Tuning a minibinder against a DjlA-type co-chaperone domain

A helical tyrosine, capable of both ring packing and hydrogen bonding, marks this site on a co-chaperone DjlA N-terminal domain-containing protein from Oceanospirillaceae. Nearby lie charged side chains and an N-terminal helix rich in leucine. Every structure and outcome here is computed, and none is measured in a laboratory.

Target: MIKALFSKLLAPTEPVQEVDVQLASAVLLVEIMSADHSIDAAEQTALIMVLSKLFAISKSDAETLMAEASAKAKDSVDLFRFTEAVHKRFSEAQKFQLIVGLWAVAYASNGLDKYEEHMIRRISDLLYIPHGEFIRAKLIAREQA

Starting binder, 65 residues in three helices: SELEEIEEEFEEFVEKYLRERKGEKDPDKLFQAFKHDLYYFAQQNGLPPQNAAGVLKEFKKLYRQ

Here is the predicted structure of the unmutated complex.
């Protein structure tokens, strides 16, 4: 049974479709909020604020982006497509601000749980963010919480 | 071989998550953590990460058995 999973991981692939970087960033933010993609009011507010600041867009536009990201995350779990879009399009400073945003959203609910921290770590790893920067982003977001 | 070593590491990784299902209160969060680890595993081993979604779907079936 586990061998079948490994064989599926090795199967031939199709070319990766390009994704808009704003949408990719929003999907990554949604990914750490809820495993079933249900987001409470405090988390929604934090996500809208992060998106608005990250992309310098209105709160109305951030709400639209959040809705698209939630639908995309529910329909597809192709994390590589989204992390690759961010990695190719973001500067190191923009990646750092995204990681600060991930922590800020995680702190918005009733405390950080082990799965949220683990997922932020893995997103950081997939974006090639050094561990020191991952910790620095956490501290910044915690102080602003 | 190198591929056989990667397969053994993959089996250990999957088995670790299956052991964690005992006492797990939030399986959907565990599935998300597994997904992120799976993409990382693929990246570190030069495997096609595009297939991870299908692997996650099959892992969920195995988890619930």
């Amino acid at each position: 049974m586990i061998k079948a999973l490994f064989s599926k991981l090795l199967a031939p692939t199709e070319p990766v479709q390009e994704v808009d970087v704003q949408l990719a960033s929003a999907v990554l933010l949604v990914e750490i909020m809820s495993a079933d993609h249900s987001i409470d009011a405090a988390e929604q507010t934090a996500l809208i604020m992060v998106l608005s600041k990250l992309f310098a867009i209105s709160k109305s536009d951030a709400e639209t982006l959040m809705a698209e990201a939630s639908a995309k995350a529910k329909d597809s779990v192709d994390l590589f497509r989204f992390t690759e879009a961010v990695h190719k399009r973001f500067s190191e400073a923009q990646k750092f601000q995204l990681i600060v945003g991930l922590w800020a959203v995680a702190y918005a609910s009733n405390g950080l749980d082990k799965y949220e921290e683990h997922m932020i770590r893995r997103i950081s790893d997939l974006l090639y963010i050094p561990h020191g920067e991952f910790i620095r982003a956490k501290l910044i977001a915690r102080e602003q919480a | 071989s190198e591929l056989e070593e990667i397969e053994e590491e993959f089996e250990e990784f999957v088995e670790k998550y299956l052991r964690e299902r005992k006492g797990e209160k939030d399986p959907d969060k565990l599935f998300q953590a597994f997904k992120h680890d799976l993409y990382y595993f693929a990246q570190q081993n030069g495997l096609p990460p595009q297939n991870a979604a299908g692997v996650l779907k099959e892992f969920k079936k195995l988890y619930r058995q």

Each mutant alters the baseline, the best binder so far, and is compared with it.

With p.Leu30Gly + p.Ala33Val + p.Asp37Arg, the predicted hold on the target is far looser. Binder Leu30 and Ala33 normally rest on target Tyr115, while binder Asp37 pairs with target His118 and Arg122. The mutant cannot be placed reliably. Facing arginine with arginine may be repulsive, but the mutations cannot be separated.

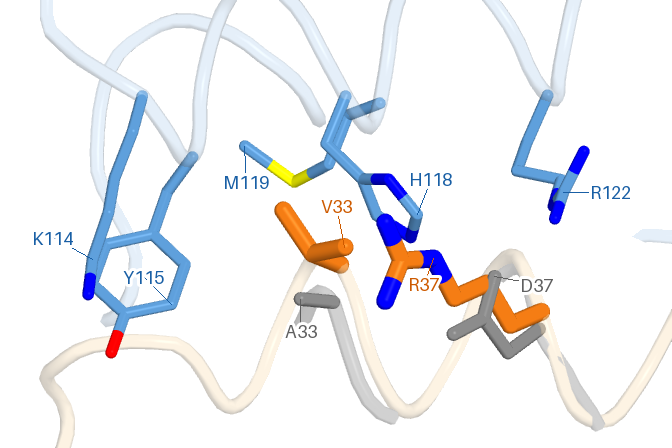
The p.Asp37Arg + p.Ala33Val changes laid onto the earlier pose near target Tyr115, His118 and Arg122, with old side chains gray, new ones orange and target residues blue. Throughout, dashed lines are the polar contacts of just the one model drawn; a bond that most other predictions lack is treated as absent in the text.

The p.Glu24Gln + p.Phe41Tyr + p.Ala42Ser mutant is predicted to bind more loosely. Binder Gln24 keeps the hydrogen bond to target Tyr115, and positions 41 and 42 stay beside target Leu9. The contacts explain little, though new hydroxyls may suit that leucine poorly.

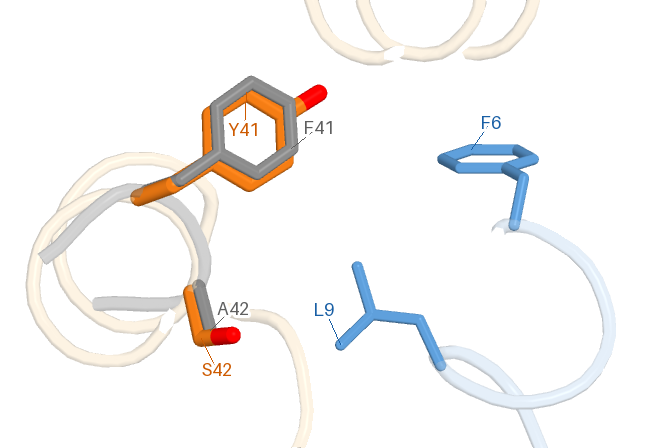
Binder p.Phe41Tyr + p.Ala42Ser beside target Phe6 and Leu9.

Combining p.Ile6Leu + p.His36Gln + p.Tyr39Arg yields a far weaker modelled grip, with no dependable pose. In the baseline, binder Ile6 touches target Phe6, binder His36 sits among target Leu79, Met119, Arg122 and Ile123, and binder Tyr39 covers target Leu79 and Phe80. Losing both rings plausibly undermines the central helix's fit.

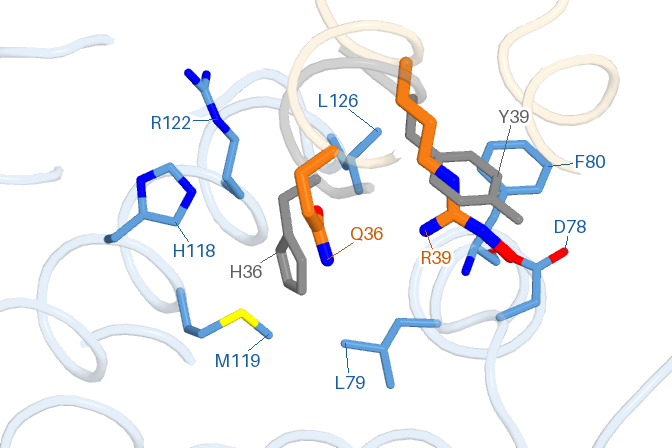
Binder p.Tyr39Arg + p.His36Gln near target Leu79, Phe80, Met119 and Arg122.

Predicted affinity after p.Glu24Asp stands far above the baseline's. The shorter loop residue loses its hydrogen bond to target Tyr115, while binder Leu3 and Phe59 pick up target Leu10 and Leu5, respectively. These shifts do not clearly explain so large a gain. This mutant becomes the baseline.

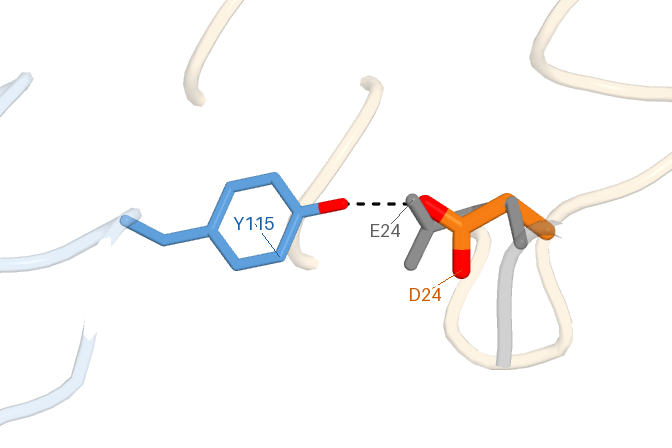
Binder p.Glu24Asp near target Tyr115.

Under p.Gln50Leu + p.Ala53Ile + p.Lys60Glu, computed affinity worsens sharply. Binder position 50 still meets target Thr13, Val16 and Phe80, binder Ile53 adds target Val77 to its contact with Asp78, and binder position 60 stays unengaged. The contacts leave the loss unexplained.

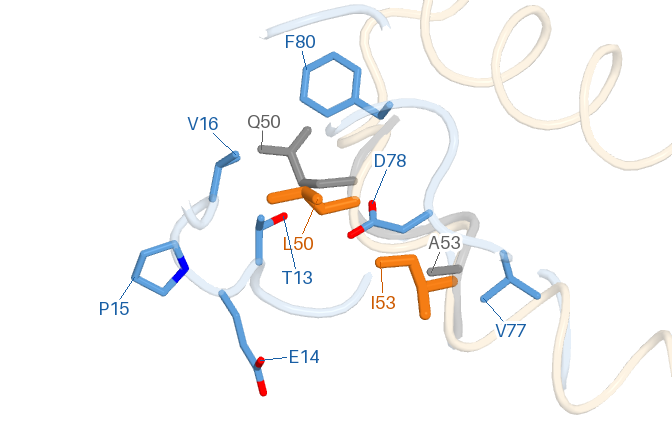
Binder p.Gln50Leu + p.Ala53Ile near target Thr13, Val16, Val77 and Phe80.

The effect of p.Gln43Met + p.Gly54Ala on predicted binding is about neutral. Methionine gives up glutamine's hydrogen bond to target Tyr128 but lies against Asp125, Leu126 and Tyr128, perhaps an even trade. Binder position 54 only grazes target Lys8 either way. The baseline stays.

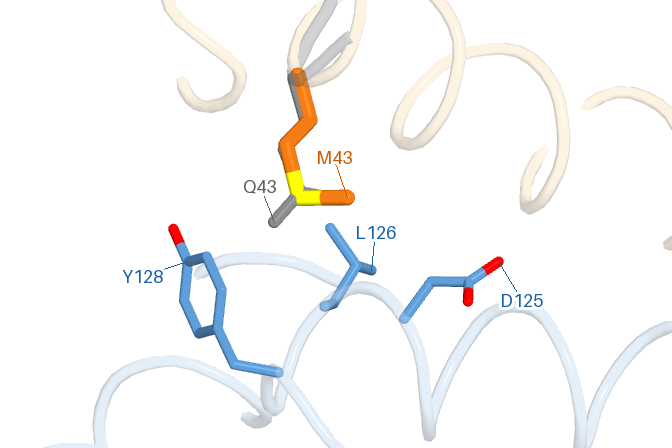
Binder p.Gln43Met against target Asp125, Leu126 and Tyr128.

Judged against the baseline, p.Phe10Met + p.Ala33Gln + p.Tyr40Asn has a much looser predicted hold. No trustworthy pose emerges. The mutations disturb binder Phe10 against target Ile2, Leu5, Phe6 and Leu9, binder Ala33 against target Tyr115, and binder Tyr40 against target Arg122 and Asp125. Any could be responsible.

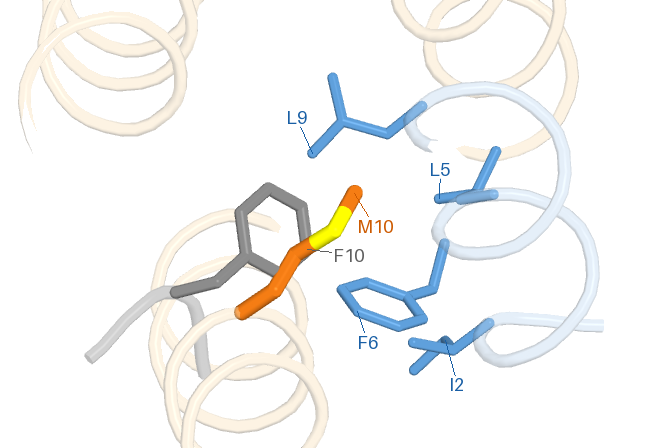
Binder p.Phe10Met near target Ile2, Leu5, Phe6 and Leu9.

The p.Tyr39Ile mutant is expected to bind far more loosely. Isoleucine still touches target Leu79, Phe80 and Leu126, but loses tyrosine's hydrogen bonds to the backbone of target Val77 and Leu79. This lone change suggests that hydrophobicity is insufficient here, and that the ring's reach and hydroxyl matter.

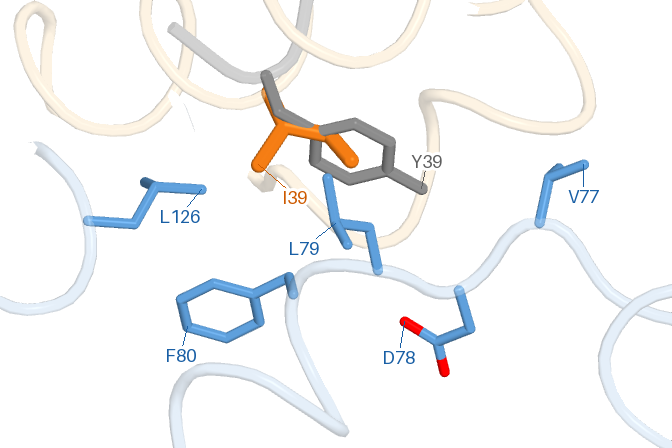
Binder p.Tyr39Ile beside target Val77, Leu79, Phe80 and Leu126.

Introducing p.Asp24Glu + p.Gln32Lys + p.Ala33Val yields a firmer modelled grip. Restored binder Glu24 hydrogen-bonds to target Tyr115, and binder Lys32 bonds to the backbone of target Glu31. Binder Val33 reaches beyond target Tyr115 to His118 and Met119, apparently filling space that alanine leaves, and binder Lys29 gains a salt bridge to target Glu116. The credit is shared, and all three mutations enter the baseline.

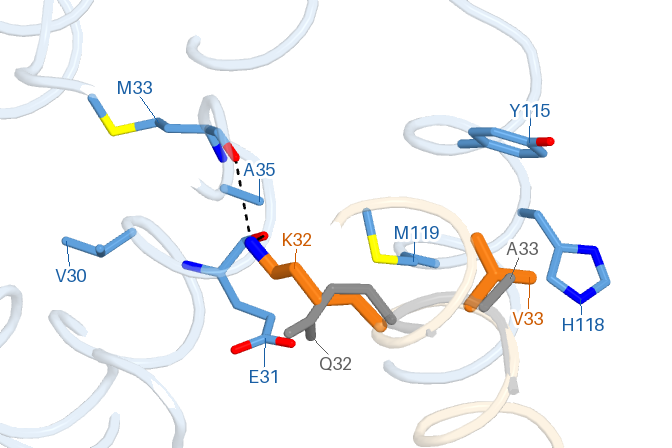
Binder p.Gln32Lys + p.Ala33Val near target Glu31, Tyr115, His118 and Met119.

Expected affinity after p.Lys35Ala + p.Gln50Asp + p.Asn51Gln falls far below the baseline's. Alanine forfeits lysine's salt bridge to target Glu31 and hydrogen bond to the Ser76 backbone. Binder Asp50 lets go of target Val16, and binder Gln51 swaps backbone bonds at target Leu9 and Ala11 for bonding at Pro12. Lost polar anchoring is a plausible cause.

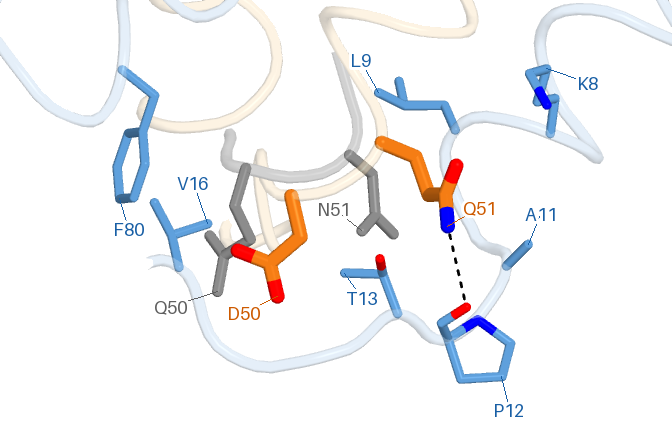
Binder p.Asn51Gln + p.Gln50Asp along target Leu9, Ala11, Pro12 and Val16.

With p.Lys29Arg + p.Tyr40Arg, predicted affinity worsens greatly, and the model settles on no convincing pose. Binder Lys29 ordinarily pairs with target Asp113 and Glu116, and arginine preserves its charge. Replacing binder Tyr40 puts a positive charge near target Arg122, which may be the more disruptive change.

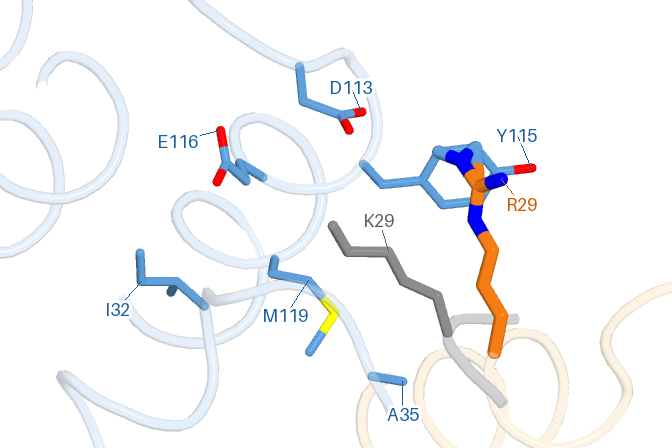
Binder p.Lys29Arg near target Asp113, Tyr115 and Glu116.

The computed effect of p.Glu24Asp + p.Ala42Ile + p.Glu58Gly is strongly unfavorable for binding. Binder Asp24 again releases target Tyr115, and binder Ile42 presses on target Leu9. Binder Gly58 abandons most of glutamate's packing on target Leu5 and Lys8 and may loosen its own helix. The earlier benefit of Asp24 does not guarantee a gain in new company.

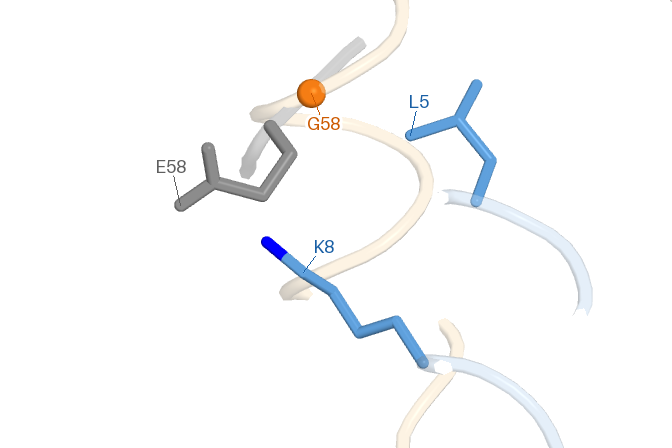
Binder p.Glu58Gly beside target Leu5 and Lys8.

For p.Phe10Arg + p.Leu30Gly, the modelled hold is far looser than the baseline's. Arginine keeps only target Phe6 from phenylalanine's hydrophobic patch, and glycine leaves target Tyr115. Binder Leu3, Ile6 and Glu7 also lose target Phe6, suggesting that a charge on this nonpolar face displaces the first helix.

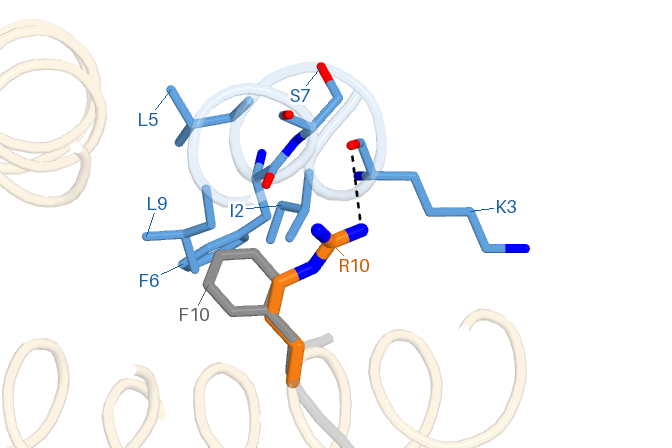
Binder p.Phe10Arg near target Ile2, Leu5, Phe6 and Leu9.

The p.Phe13Leu + p.Leu62Ile mutant is predicted to bind more tightly. Binder position 13 has no lasting target contact before or after, while position 62 goes from brushing target Leu5 to resting on Met1. That packing may help, as might an adjustment within the binder. Both mutations join the baseline.

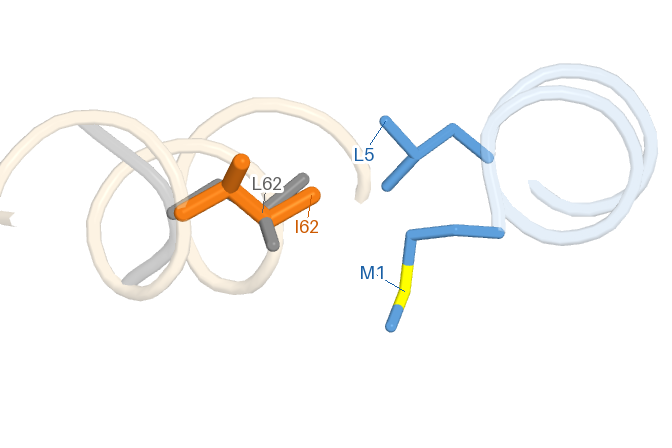
Binder p.Leu62Ile near target Met1 and Leu5.

Together, p.Leu3Lys + p.Tyr39Ser give a binder expected to grip far less firmly. Binder Lys3 keeps target Phe6 but loses Leu10. Binder Ser39 touches only target Leu126, surrendering the Val77 backbone bond and the packing on Asp78, Leu79 and Phe80. A hydroxyl on so short a side chain seems unable to replace tyrosine.

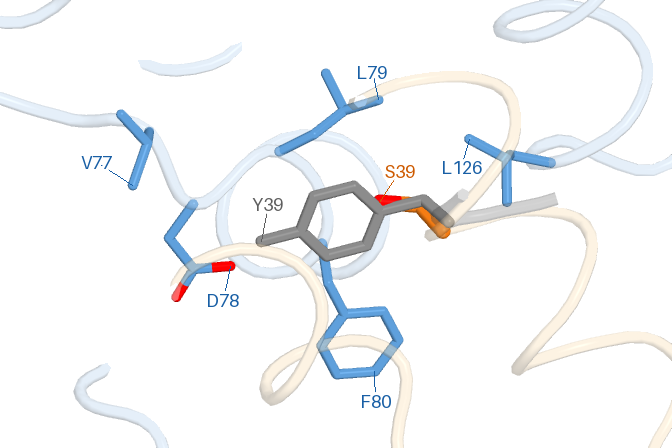
Binder p.Tyr39Ser near target Val77, Leu79, Phe80 and Leu126.

Predicted affinity after p.Leu3Phe + p.Glu58Asp + p.Phe59Leu stands below the baseline's. Binder Phe3 retains target Leu10 but loses Phe6, binder Asp58 gains a salt bridge to target Lys8, and binder Leu59 stays on target Leu5. Poorer hydrophobic fit may outweigh the new charge pair.

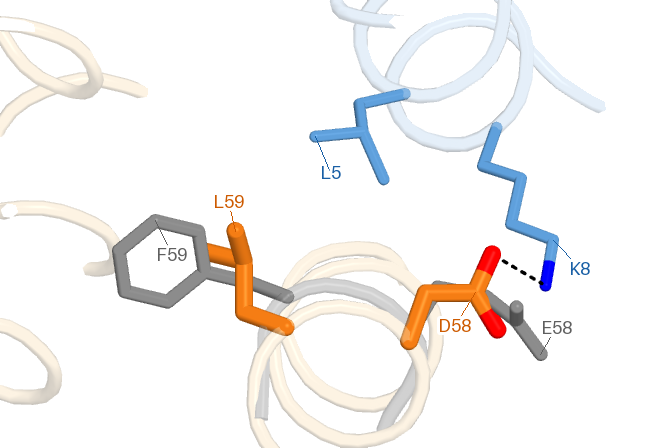
Binder p.Glu58Asp + p.Phe59Leu beside target Leu5 and Lys8.

Under p.Tyr39Lys + p.Glu58Ala, modelled affinity drops steeply. Lysine lies along target Leu79, Phe80 and Leu126 without bonding to the Val77 backbone, and alanine loses target Leu5. Binder His36 also loses its hydrogen bonds to target Glu31 and Met119, so the disturbance appears to spread.

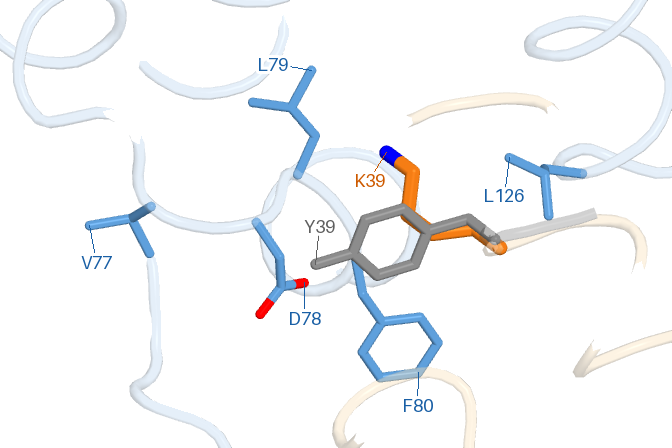
Binder p.Tyr39Lys near target Val77, Leu79, Phe80 and Leu126.

The predicted effect of p.Asn51Arg is unfavorable for binding. Arginine keeps asparagine's backbone bonds to target Leu9 and Ala11 and extends to Leu10 and Thr13. Elsewhere, binder Lys35 and His36 lose backbone bonds to target Asp78 and Met119, respectively. The bulkier residue may gain locally at the expense of the overall fit.

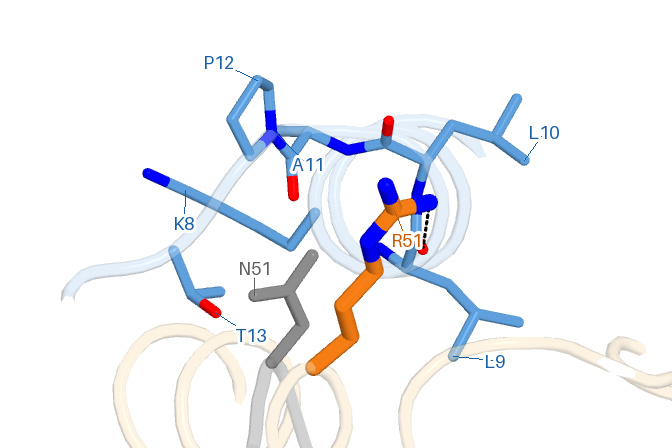
Binder p.Asn51Arg along target Leu9, Leu10, Ala11 and Thr13.

Judged against the baseline, p.Glu11Ile has a predicted hold that is neither firmer nor looser. Both side chains rest on target Ile2, so extra hydrophobicity seems to add little at this spot on the first helix. The mutation is not carried forward.

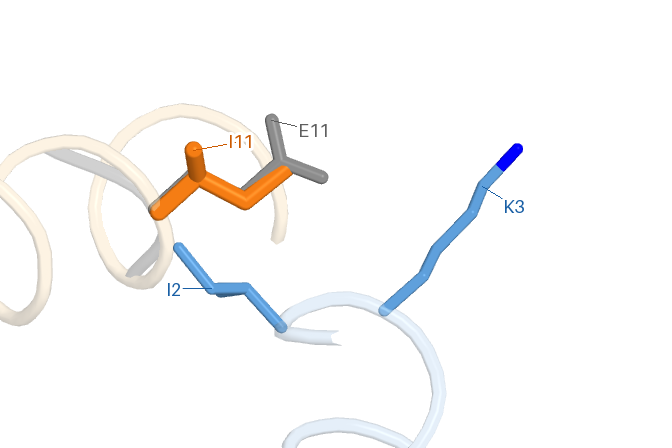
Binder p.Glu11Ile beside target Ile2 and Lys3.

The best design overall carries p.Phe13Leu + p.Gln32Lys + p.Ala33Val + p.Leu62Ile, with Glu24 restored. Its interface is modelled with confidence, and its predicted binding is far better than the starting binder's.

Final binder: SELEEIEEEFEELVEKYLRERKGEKDPDKLFKVFKHDLYYFAQQNGLPPQNAAGVLKEFKKIYRQ

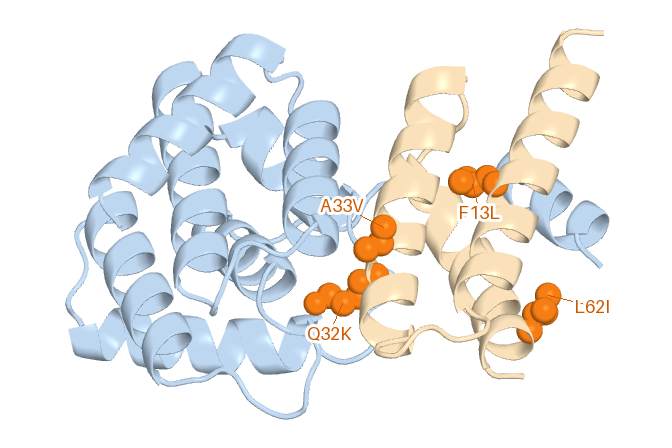
The whole final complex, with the target pale blue, the binder pale orange and side chains that differ from the start as orange spheres.

The predictions favor a binder that covers the target's N-terminal helix with nonpolar side chains. Binder Phe10 sits against target Ile2, Leu5, Phe6 and Leu9, supported by binder Leu3, Phe41, Phe59 and Ile62. At binder position 51, compact asparagine is preferred for bonding to the backbone just past that helix.

On the binder's central helix, the clearest preference is Tyr39, which combines packing on target Leu79 and Phe80 with a backbone hydrogen bond. Evidence from combined mutations also favors keeping binder His36 and Tyr40, a small hydrophobic Val33 against target Tyr115, and Lys32 toward the target Glu31 backbone. Charges are best matched: binder Lys29 with target Asp113 and Glu116, binder Lys35 with target Glu31, and binder Asp37 with target Arg122.

Binder positions 11, 43 and 54 appear more tolerant, and the preference at 24 is unsettled. The predictions discourage replacing the aromatic anchors, placing positive charge opposite target Arg122, trimming interface residues to glycine, and enlarging a side chain merely to add contacts.